# Reading the PqqD surface through a minibinder's mutants

The target is the pyrroloquinoline quinone biosynthesis peptide chaperone PqqD, from Pseudomonadota.

Target sequence: MSAAPSLAPQVRLRHDAARGQWVLLAPERVVVLDEVAHAILSRLDGRTTIDGIAAALAREYEAPPAEIAADVREALEDLHRKGLVRL

Starting minibinder: SLREAIDDFLREATVRIRRAAAEQGEPFSAERAREQVSMALSREQPEEVRGANLRLPMEIYRFNRFRARPVLQIDVELRDGEISVSAREIPQ

Predicted structure:
Amino acid sequence: MSAAPSLAPQVRLRHDAARGQWVLLAPERVVVLDEVAHAILSRLDGRTTIDGIAAALAREYEAPPAEIAADVREALEDLHRKGLVRL
Amino acid sequence: SLREAIDDFLREATVRIRRAAAEQGEPFSAERAREQVSMALSREQPEEVRGANLRLPMEIYRFNRFRARPVLQIDVELRDGEISVSAREIPQ
Repeated sequence: MSAAPSLAPQVRLRHDAARGQWVLLAPERVVVLDEVAHAILSRLDGRTTIDGIAAALAREYEAPPAEIAADVREALEDLHRKGLVRL
Repeated sequence: SLREAIDDFLREATVRIRRAAAEQGEPFSAERAREQVSMALSREQPEEVRGANLRLPMEIYRFNRFRARPVLQIDVELRDGEISVSAREIPQ
């Protein structure tokens, strides 16, 4: 049973239309996202668990939920260590 | 007021640095980043902040293989009306 992750309060998810890239914007940091990171981060609403996010992504990409859940956890734990995500 | 002018400058500079950094293609280049940020900041220097010493550090990360790794560090310094920009690629 996982907590429901959310972006830290000062962090924003933004699309850079000029480059077709998604980024996280924080006070002194910018994180350039790949497609998978964006798919995960767009589902952070503070009410969906990691397993719930993984299930939704597994359906969208037709992939095994357990593998998606491990990837989602790794990504969010990394961002949590950086203060960009709350778990 | 001078405080308000400083705060406005820092906010605008931060937005411009974020935009310049987000517009980087691959590979990330310190030289290109420095040039882009220098150009973005050279056009607007409010006179109210000319006497201030200000520093604005920024780290650029790239997400790859489920981890965000730092790739560039950008430092902007305003000193006596002169803006200096330095950038450094961060080795992996």

Every structure and outcome below is computed rather than measured, so each is a plausible prediction that remains untested.

## 1. E23→D and A68→E

The starting design is the first incumbent. Its E23, in helix 1, sits near target D16 and makes a backbone hydrogen bond to target R19. Its A68, in strand 2, bonds through its backbone to target D78 and K82.

Together, the substitutions are predicted to weaken binding greatly. No reliable bound arrangement emerges. A new carboxylate beside target D78 could be repulsive, but neither change is tested alone.

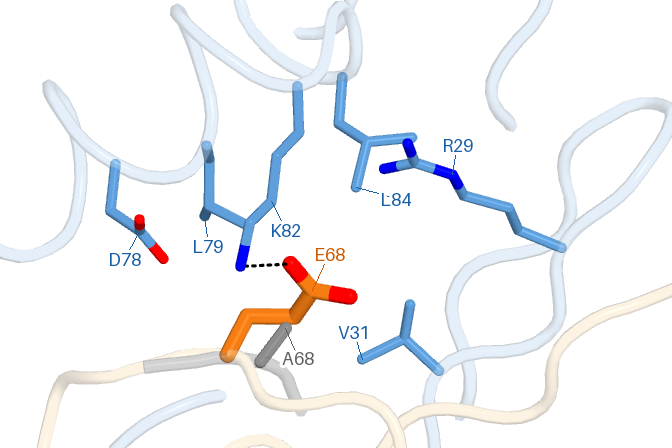
A68→E, with the old side chain in gray, the new one in orange, and target residues including D78 and K82 in blue. Throughout, dashed lines are the polar contacts of just the one model drawn; the discussion ignores those that don't recur across predictions.

## 2. A22→R and F66→Y

Binder A22 rests on target V23, while the binder's loop residue F66 lies against the target helix at D71, E74 and A75.

This pair is predicted to weaken binding. The tyrosine adds a hydrogen bond to target D71 and touches target V36, but the arginine only grazes target Q21, and binder R18 loses its original contacts. Disturbing helix 1 may cost more than the tyrosine gains.

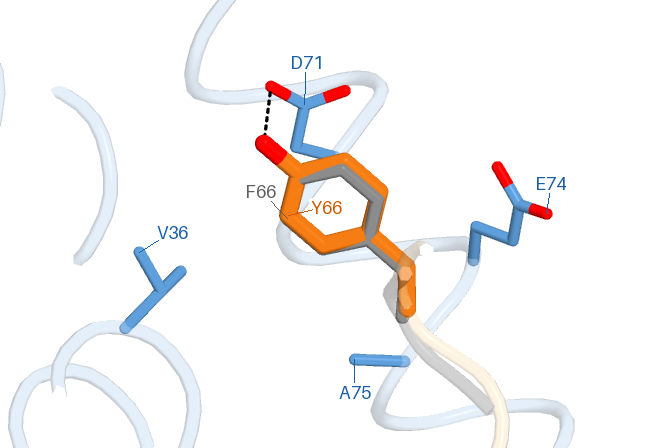
F66→Y beside target V36, D71, E74 and A75.

## 3. F28→L

Binder F28, in the loop after helix 1, leans on target V32.

Leucine here is predicted to strengthen binding greatly, and the mutant becomes the incumbent. The leucine itself only brushes target D16, A18 and V30, but the binder shifts. Its R18 lets go, its E26 and P27 make backbone hydrogen bonds to target R19, and E26 adds a salt bridge to the same arginine. The benefit probably comes from this new seating, which the larger ring may have obstructed.

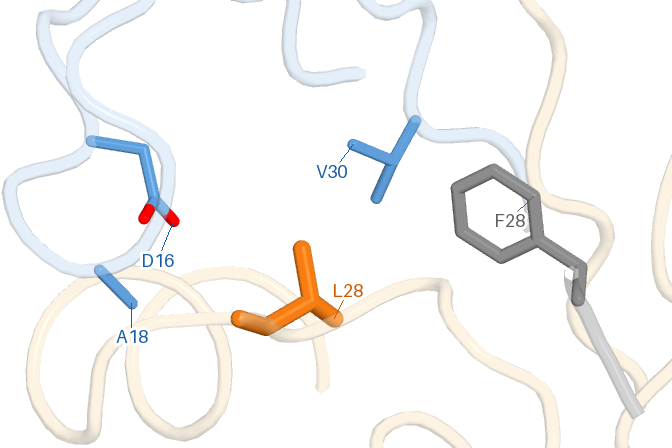
F28→L near target D16, A18 and V30, with the old binder superimposed on the new pose.

## 4. R32→F and M39→R

Both positions lie in binder helix 2. R32 touches target R14 and D16 and bonds to the backbone of target H15, while M39 covers target L25, A26 and P27.

The predicted effect is to weaken binding. The phenylalanine reaches target V23 and L25, but the new arginine gives up target L25 and A26 and approaches target R12. Trading nonpolar cover for a meeting of positive charges is a plausible cost.

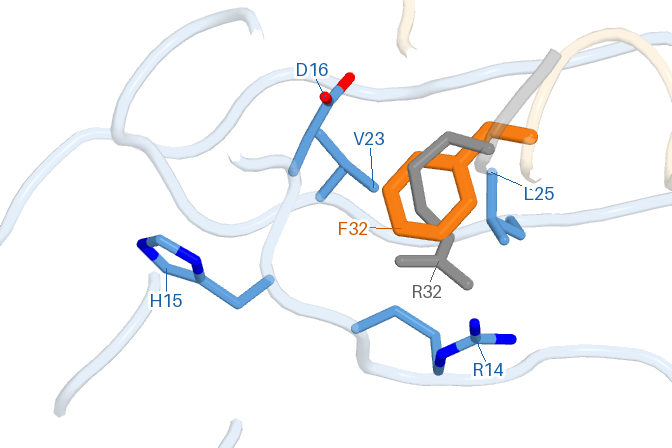
R32→F among target R14, H15, D16, V23 and L25.

## 5. F63→R

F63, in binder strand 1, nestles among target V31, L33, A37, A75 and L79, and its backbone pairs with target V32.

Arginine is predicted to weaken binding severely, leaving no trustworthy placement for the binder. This nonpolar pocket likely offers a charged group nothing to make up for the water it must shed.

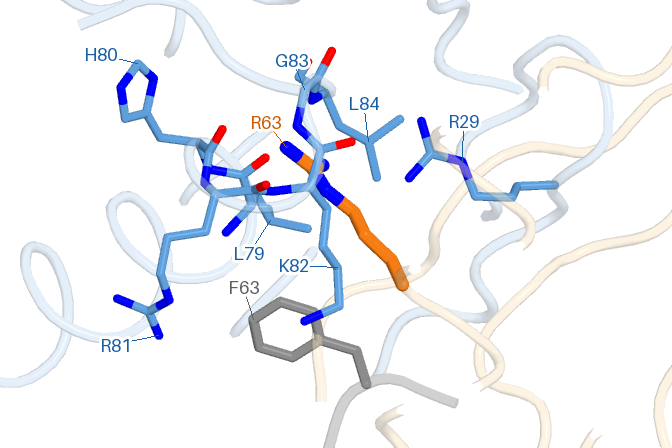
F63→R superimposed on the earlier pose, near target R29, L79, K82 and L84.

## 6. Y61→W

Binder Y61 lies against target R29, V31 and K82, with backbone hydrogen bonds to target V30 and V32.

Predicted binding hardly changes, so the incumbent keeps its tyrosine. Tryptophan preserves all these contacts, although a few others slip, including binder F63 against target V31. The site seems to accept a larger ring without rewarding it.

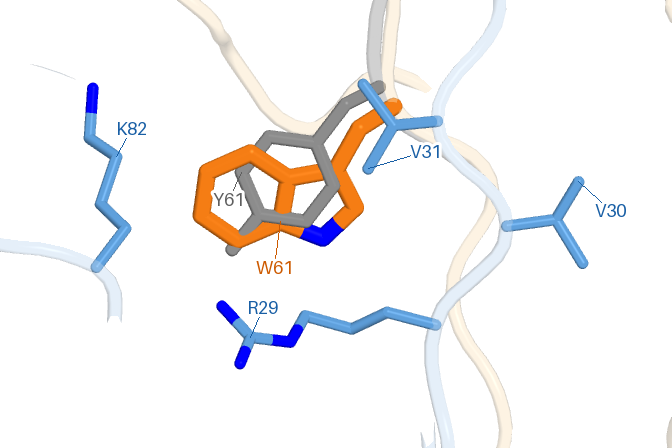
Y61→W against target R29, V30, V31 and K82.

## 7. I60→M

One step back along the binder strand, I60 makes only glancing contact with target V30 and V32.

The substitution is predicted to weaken binding. Methionine settles onto target V30, but binder E26 loses its backbone bond to target R19, and binder F63 loses target V31. A closer local fit may come at the expense of other sites.

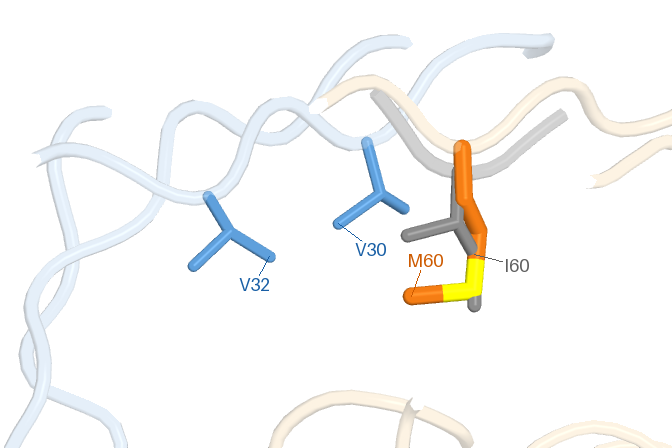
I60→M next to target V30 and V32.

## 8. R62→F

Binder R62, also in strand 1, sits close to another positive charge, target R19.

Replacing it is predicted to weaken binding sharply. Phenylalanine gains contact with target V32, yet binder E26 loses both its links to target R19. Despite the apparent repulsion, the binder's arginine may help position that loop, though the contacts do not show how.

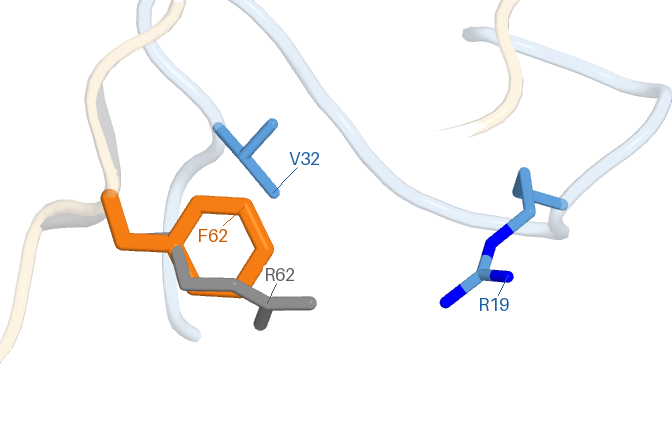
R62→F with target R19 and V32.

## 9. E59→Y

Binder E59 pairs backbone to backbone with target E28 and V30.

With tyrosine, binding is predicted to stay about the same, and the incumbent stands. The same hydrogen bonds form, presumably because strand pairing uses main-chain atoms that both residues supply.

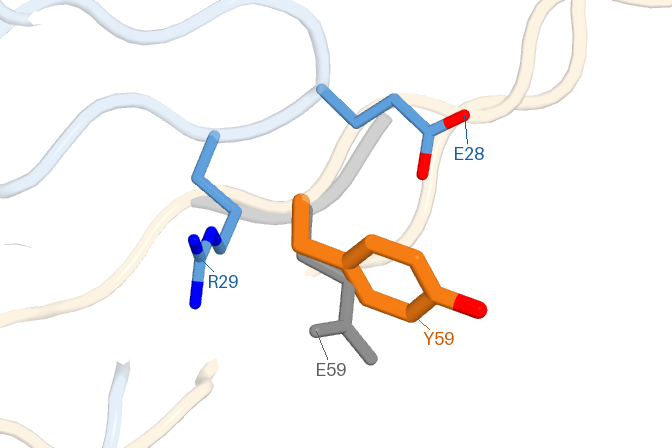
E59→Y beside target E28 and R29.

## 10. E35→G

From helix 2, binder E35 forms a salt bridge with target R14 and presses against target L25.

Glycine is predicted to weaken binding by a wide margin. It holds no lasting contact, and binder E26 and P27 lose their bonds to target R19. Removing the charge pair probably hurts, and glycine's flexibility may also loosen the helix.

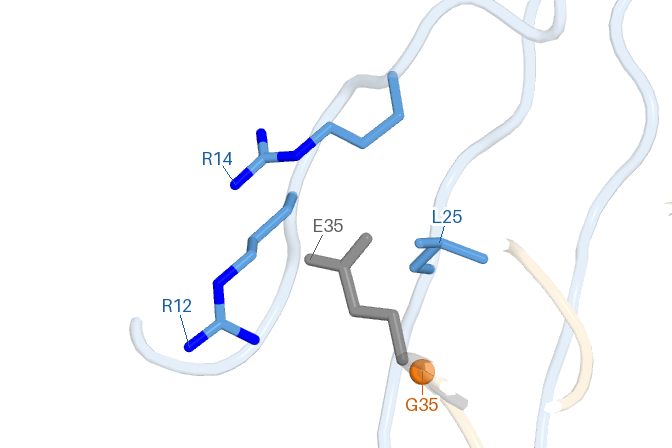
E35→G facing target R12, R14 and L25.

## 11. E59→F and Y61→W

Binder E59 and Y61 pair with the target backbone at E28, V30 and V32, and the tyrosine also touches target R29, V31 and K82.

The combination is predicted to weaken binding drastically, and no dependable complex is found. That is surprising, since tryptophan at 61 and a different ring at 59 are each tolerated alone. Perhaps the strand cannot accommodate both enlargements, but there are no contacts to confirm it.

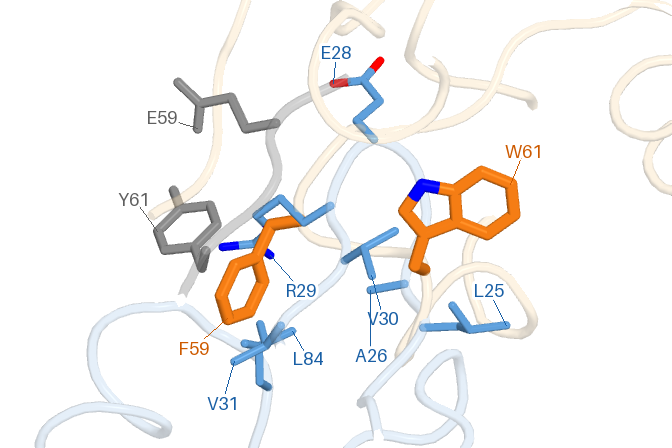
E59→F and Y61→W superimposed on the earlier pose, near target residues including E28, R29, V30 and V31.

## 12. S29→N and E59→D

The binder's loop residue S29 hydrogen-bonds to target D16 through both backbone and side chain. Binder E59 pairs with target E28 and V30.

These changes are predicted to weaken binding greatly. Aspartate keeps the strand pairing, but asparagine leaves target D16, the binder shifts, and the loop's bonds to target R19 break. The lost serine is the likelier cause, though aspartate's poor fit to strands could contribute.

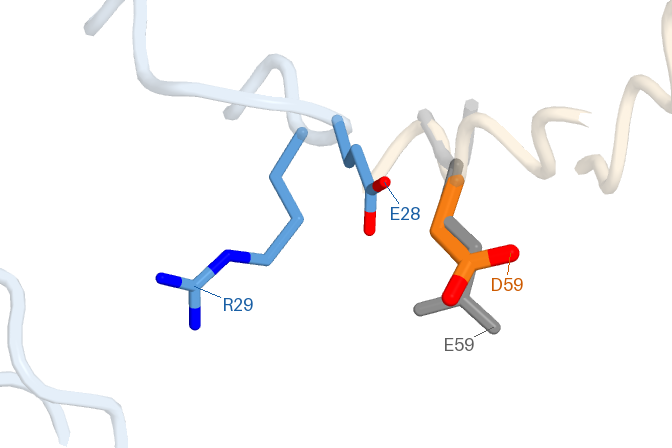
E59→D alongside target E28 and R29.

## 13. R32→H and M39→L

Binder R32 meets target R14, H15 and D16, and binder M39 spans target L25, A26 and P27.

Changing both is predicted to weaken binding severely. Histidine reaches target V23 and L25, but leucine touches only target R12, and the binder loop loses bonds to target D16 and R19. Like arginine, branched leucine may be unable to lie across the patch as methionine does, although the two substitutions cannot be separated.

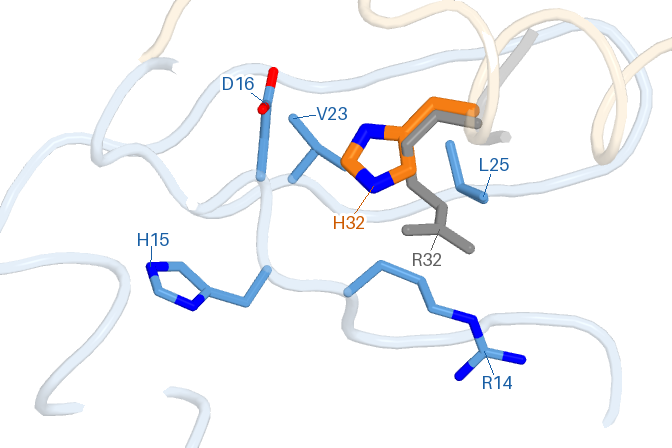
R32→H surrounded by target R14, H15, D16, V23 and L25.

## 14. P57→H and A68→Y

Binder P57 touches target E28, and binder A68 makes backbone hydrogen bonds to target D78 and K82.

Overall, the pair is predicted to weaken binding. Histidine retains the proline's contact, and tyrosine reaches target V31, L79, K82 and L84. However, the backbone bonds at 68 disappear, and binder Y61, F63 and F66 each lose some packing. The added ring may prop the surfaces apart.

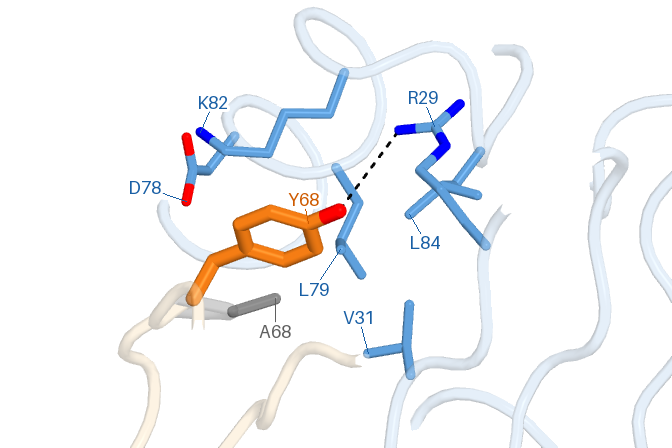
A68→Y amid target residues including V31, D78, L79, K82 and L84.

## 15. E35→L

This mutant returns to binder E35, which touches target L25 and forms a salt bridge with target R14.

Leucine is predicted to weaken binding sharply. It keeps target L25 but loses target R14, and binder E26 releases target R19. Because leucine suits helices well, the missing negative charge is the simplest explanation for both this result and the glycine one.

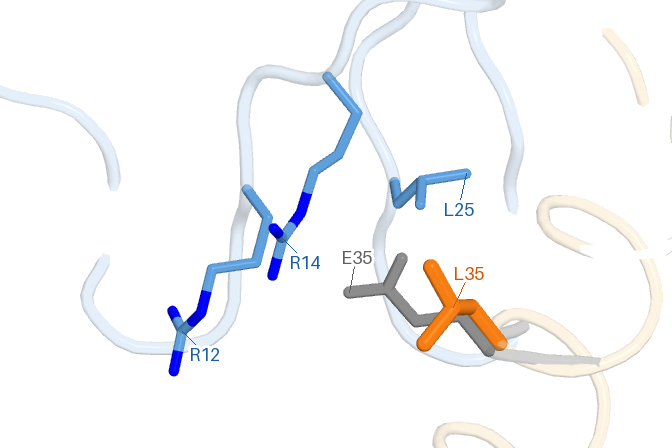
E35→L opposite target R12, R14 and L25.

## 16. R32→V and E48→A

Binder R32 bonds to the backbone of target H15 and touches target D16, but also lies against positively charged target R14. Binder E48, in helix 3, has no stable contact with the target.

The two substitutions are predicted to strengthen binding, and both pass into a new incumbent. Valine sits on target D16, V23 and L25, while the alanine makes no lasting contact. Nonpolar packing and relief of repulsion probably help, though a contribution from position 48 cannot be excluded. Phenylalanine and histidine reach the same patch, but those mutants also lack binder M39.

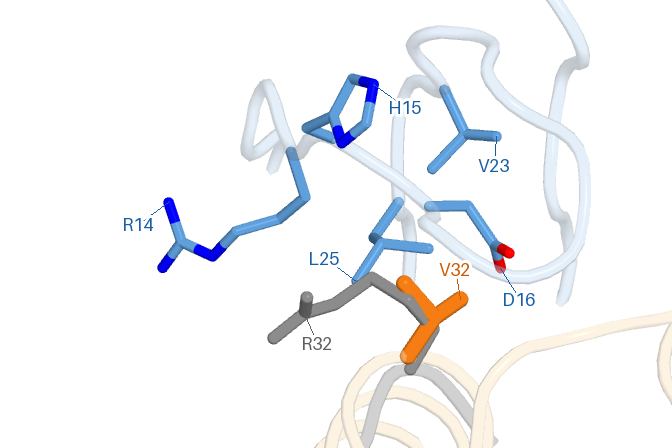
R32→V near target R14, H15, D16, V23 and L25.

## 17. Q36→W and R43→L

In binder helix 2, Q36 bonds to the backbone of target A26 and touches target V30. Binder R43 rests on target P27 and forms a salt bridge with target E28.

No appreciable change in binding is predicted, and neither substitution is kept. Tryptophan preserves the hydrogen bond and spreads onto target L25, E28 and R29, while leucine touches target P27 and E28. The extra packing may simply offset the lost salt bridge.

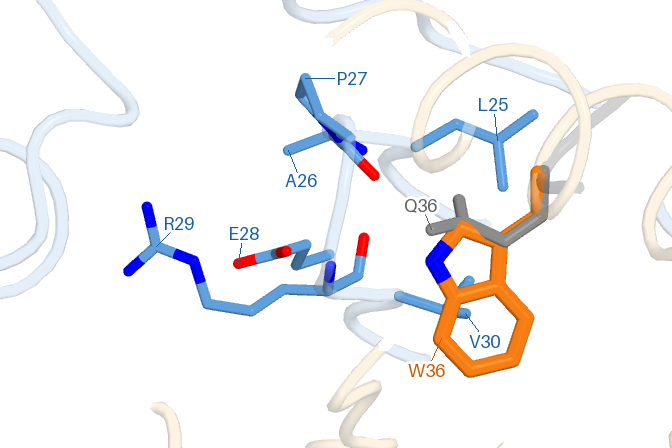
Q36→W beside the target stretch from L25 to V30.

## 18. P57→R and E59→I

Binder P57 now only skims target E28, while binder E59 still pairs with target E28 and V30.

The prediction leaves binding essentially level, so the incumbent stays. Arginine also just skims target E28, forming no salt bridge, and isoleucine maintains the backbone pairing. Neither side chain appears to add much.

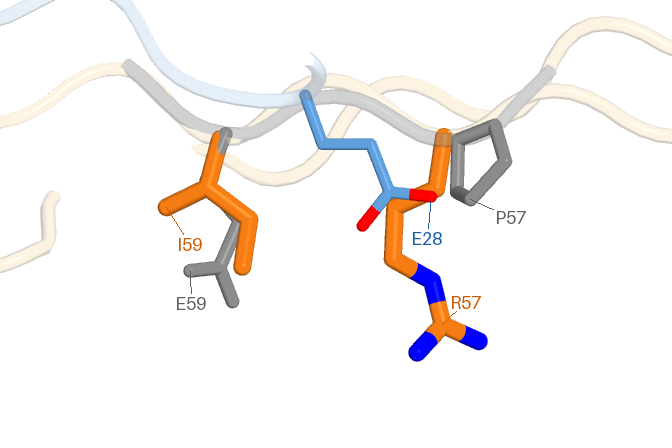
P57→R and E59→I next to target E28.

## 19. S29→I and R62→Y

Binder S29 hydrogen-bonds to target D16, and binder R62 lies near target R19.

Replacing the two is predicted to weaken binding greatly. Isoleucine, which has no hydroxyl, loses target D16. Tyrosine meets target V32, and the loop's bonds to target R19 vanish. Both changes echo earlier losses at these positions, so either could be unseating the loop.

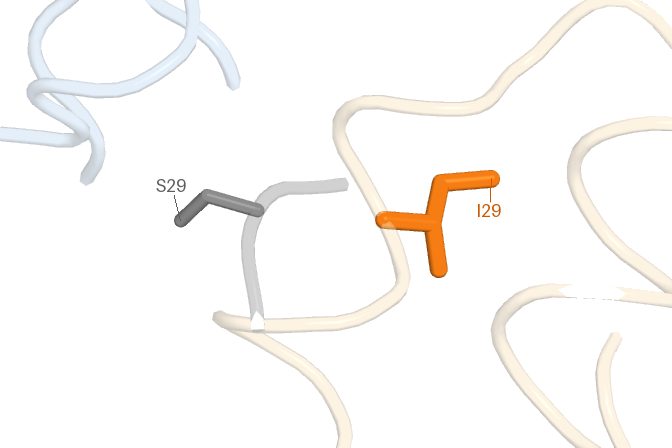
S29→I, with the old binder superimposed on the new pose and no target residue near enough to draw.

## What PqqD wants from a binder

The best design carries F28→L, R32→V and E48→A, which together are predicted to strengthen binding greatly over the start.

Final minibinder: SLREAIDDFLREATVRIRRAAAEQGEPLSAEVAREQVSMALSREQPEAVRGANLRLPMEIYRFNRFRARPVLQIDVELRDGEISVSAREIPQ

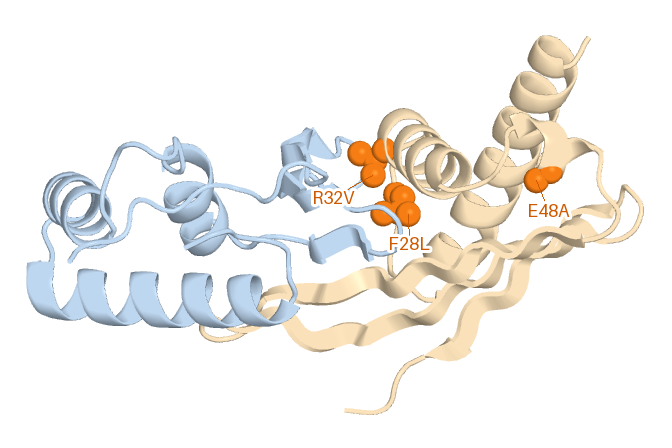
The final complex, with the target in pale blue, the binder in pale orange, and the side chains changed from the start as orange spheres.

The predictions favor a binder strand that pairs with the backbone of target E28, V30 and V32. Along it, binder position 63 suits a nonpolar ring in the pocket lined by target L33, A37 and L79, and position 61 takes tyrosine or tryptophan. Binder position 59 tolerates several side chains. Nearby, binder F66 covers the target helix, and a small residue at 68 appears to let the backbone reach target D78 and K82.

On binder helix 2, they favor a compact nonpolar residue at 32 against target V23 and L25, glutamate at 35 facing target R12 and R14, and methionine at 39 across target L25 to P27. In the preceding loop, leucine at 28 gives an arrangement in which binder E26 and P27 hold target R19 while binder S29 holds target D16.

They argue against putting a charge in the pocket at binder position 63, removing the acid at 35, swapping the arginine at 62 for a ring, or enlarging 59 and 61 together. New packing is also a poor trade when it loosens the loop's hold on target R19, a loss shared by many of the mutants predicted to bind more weakly.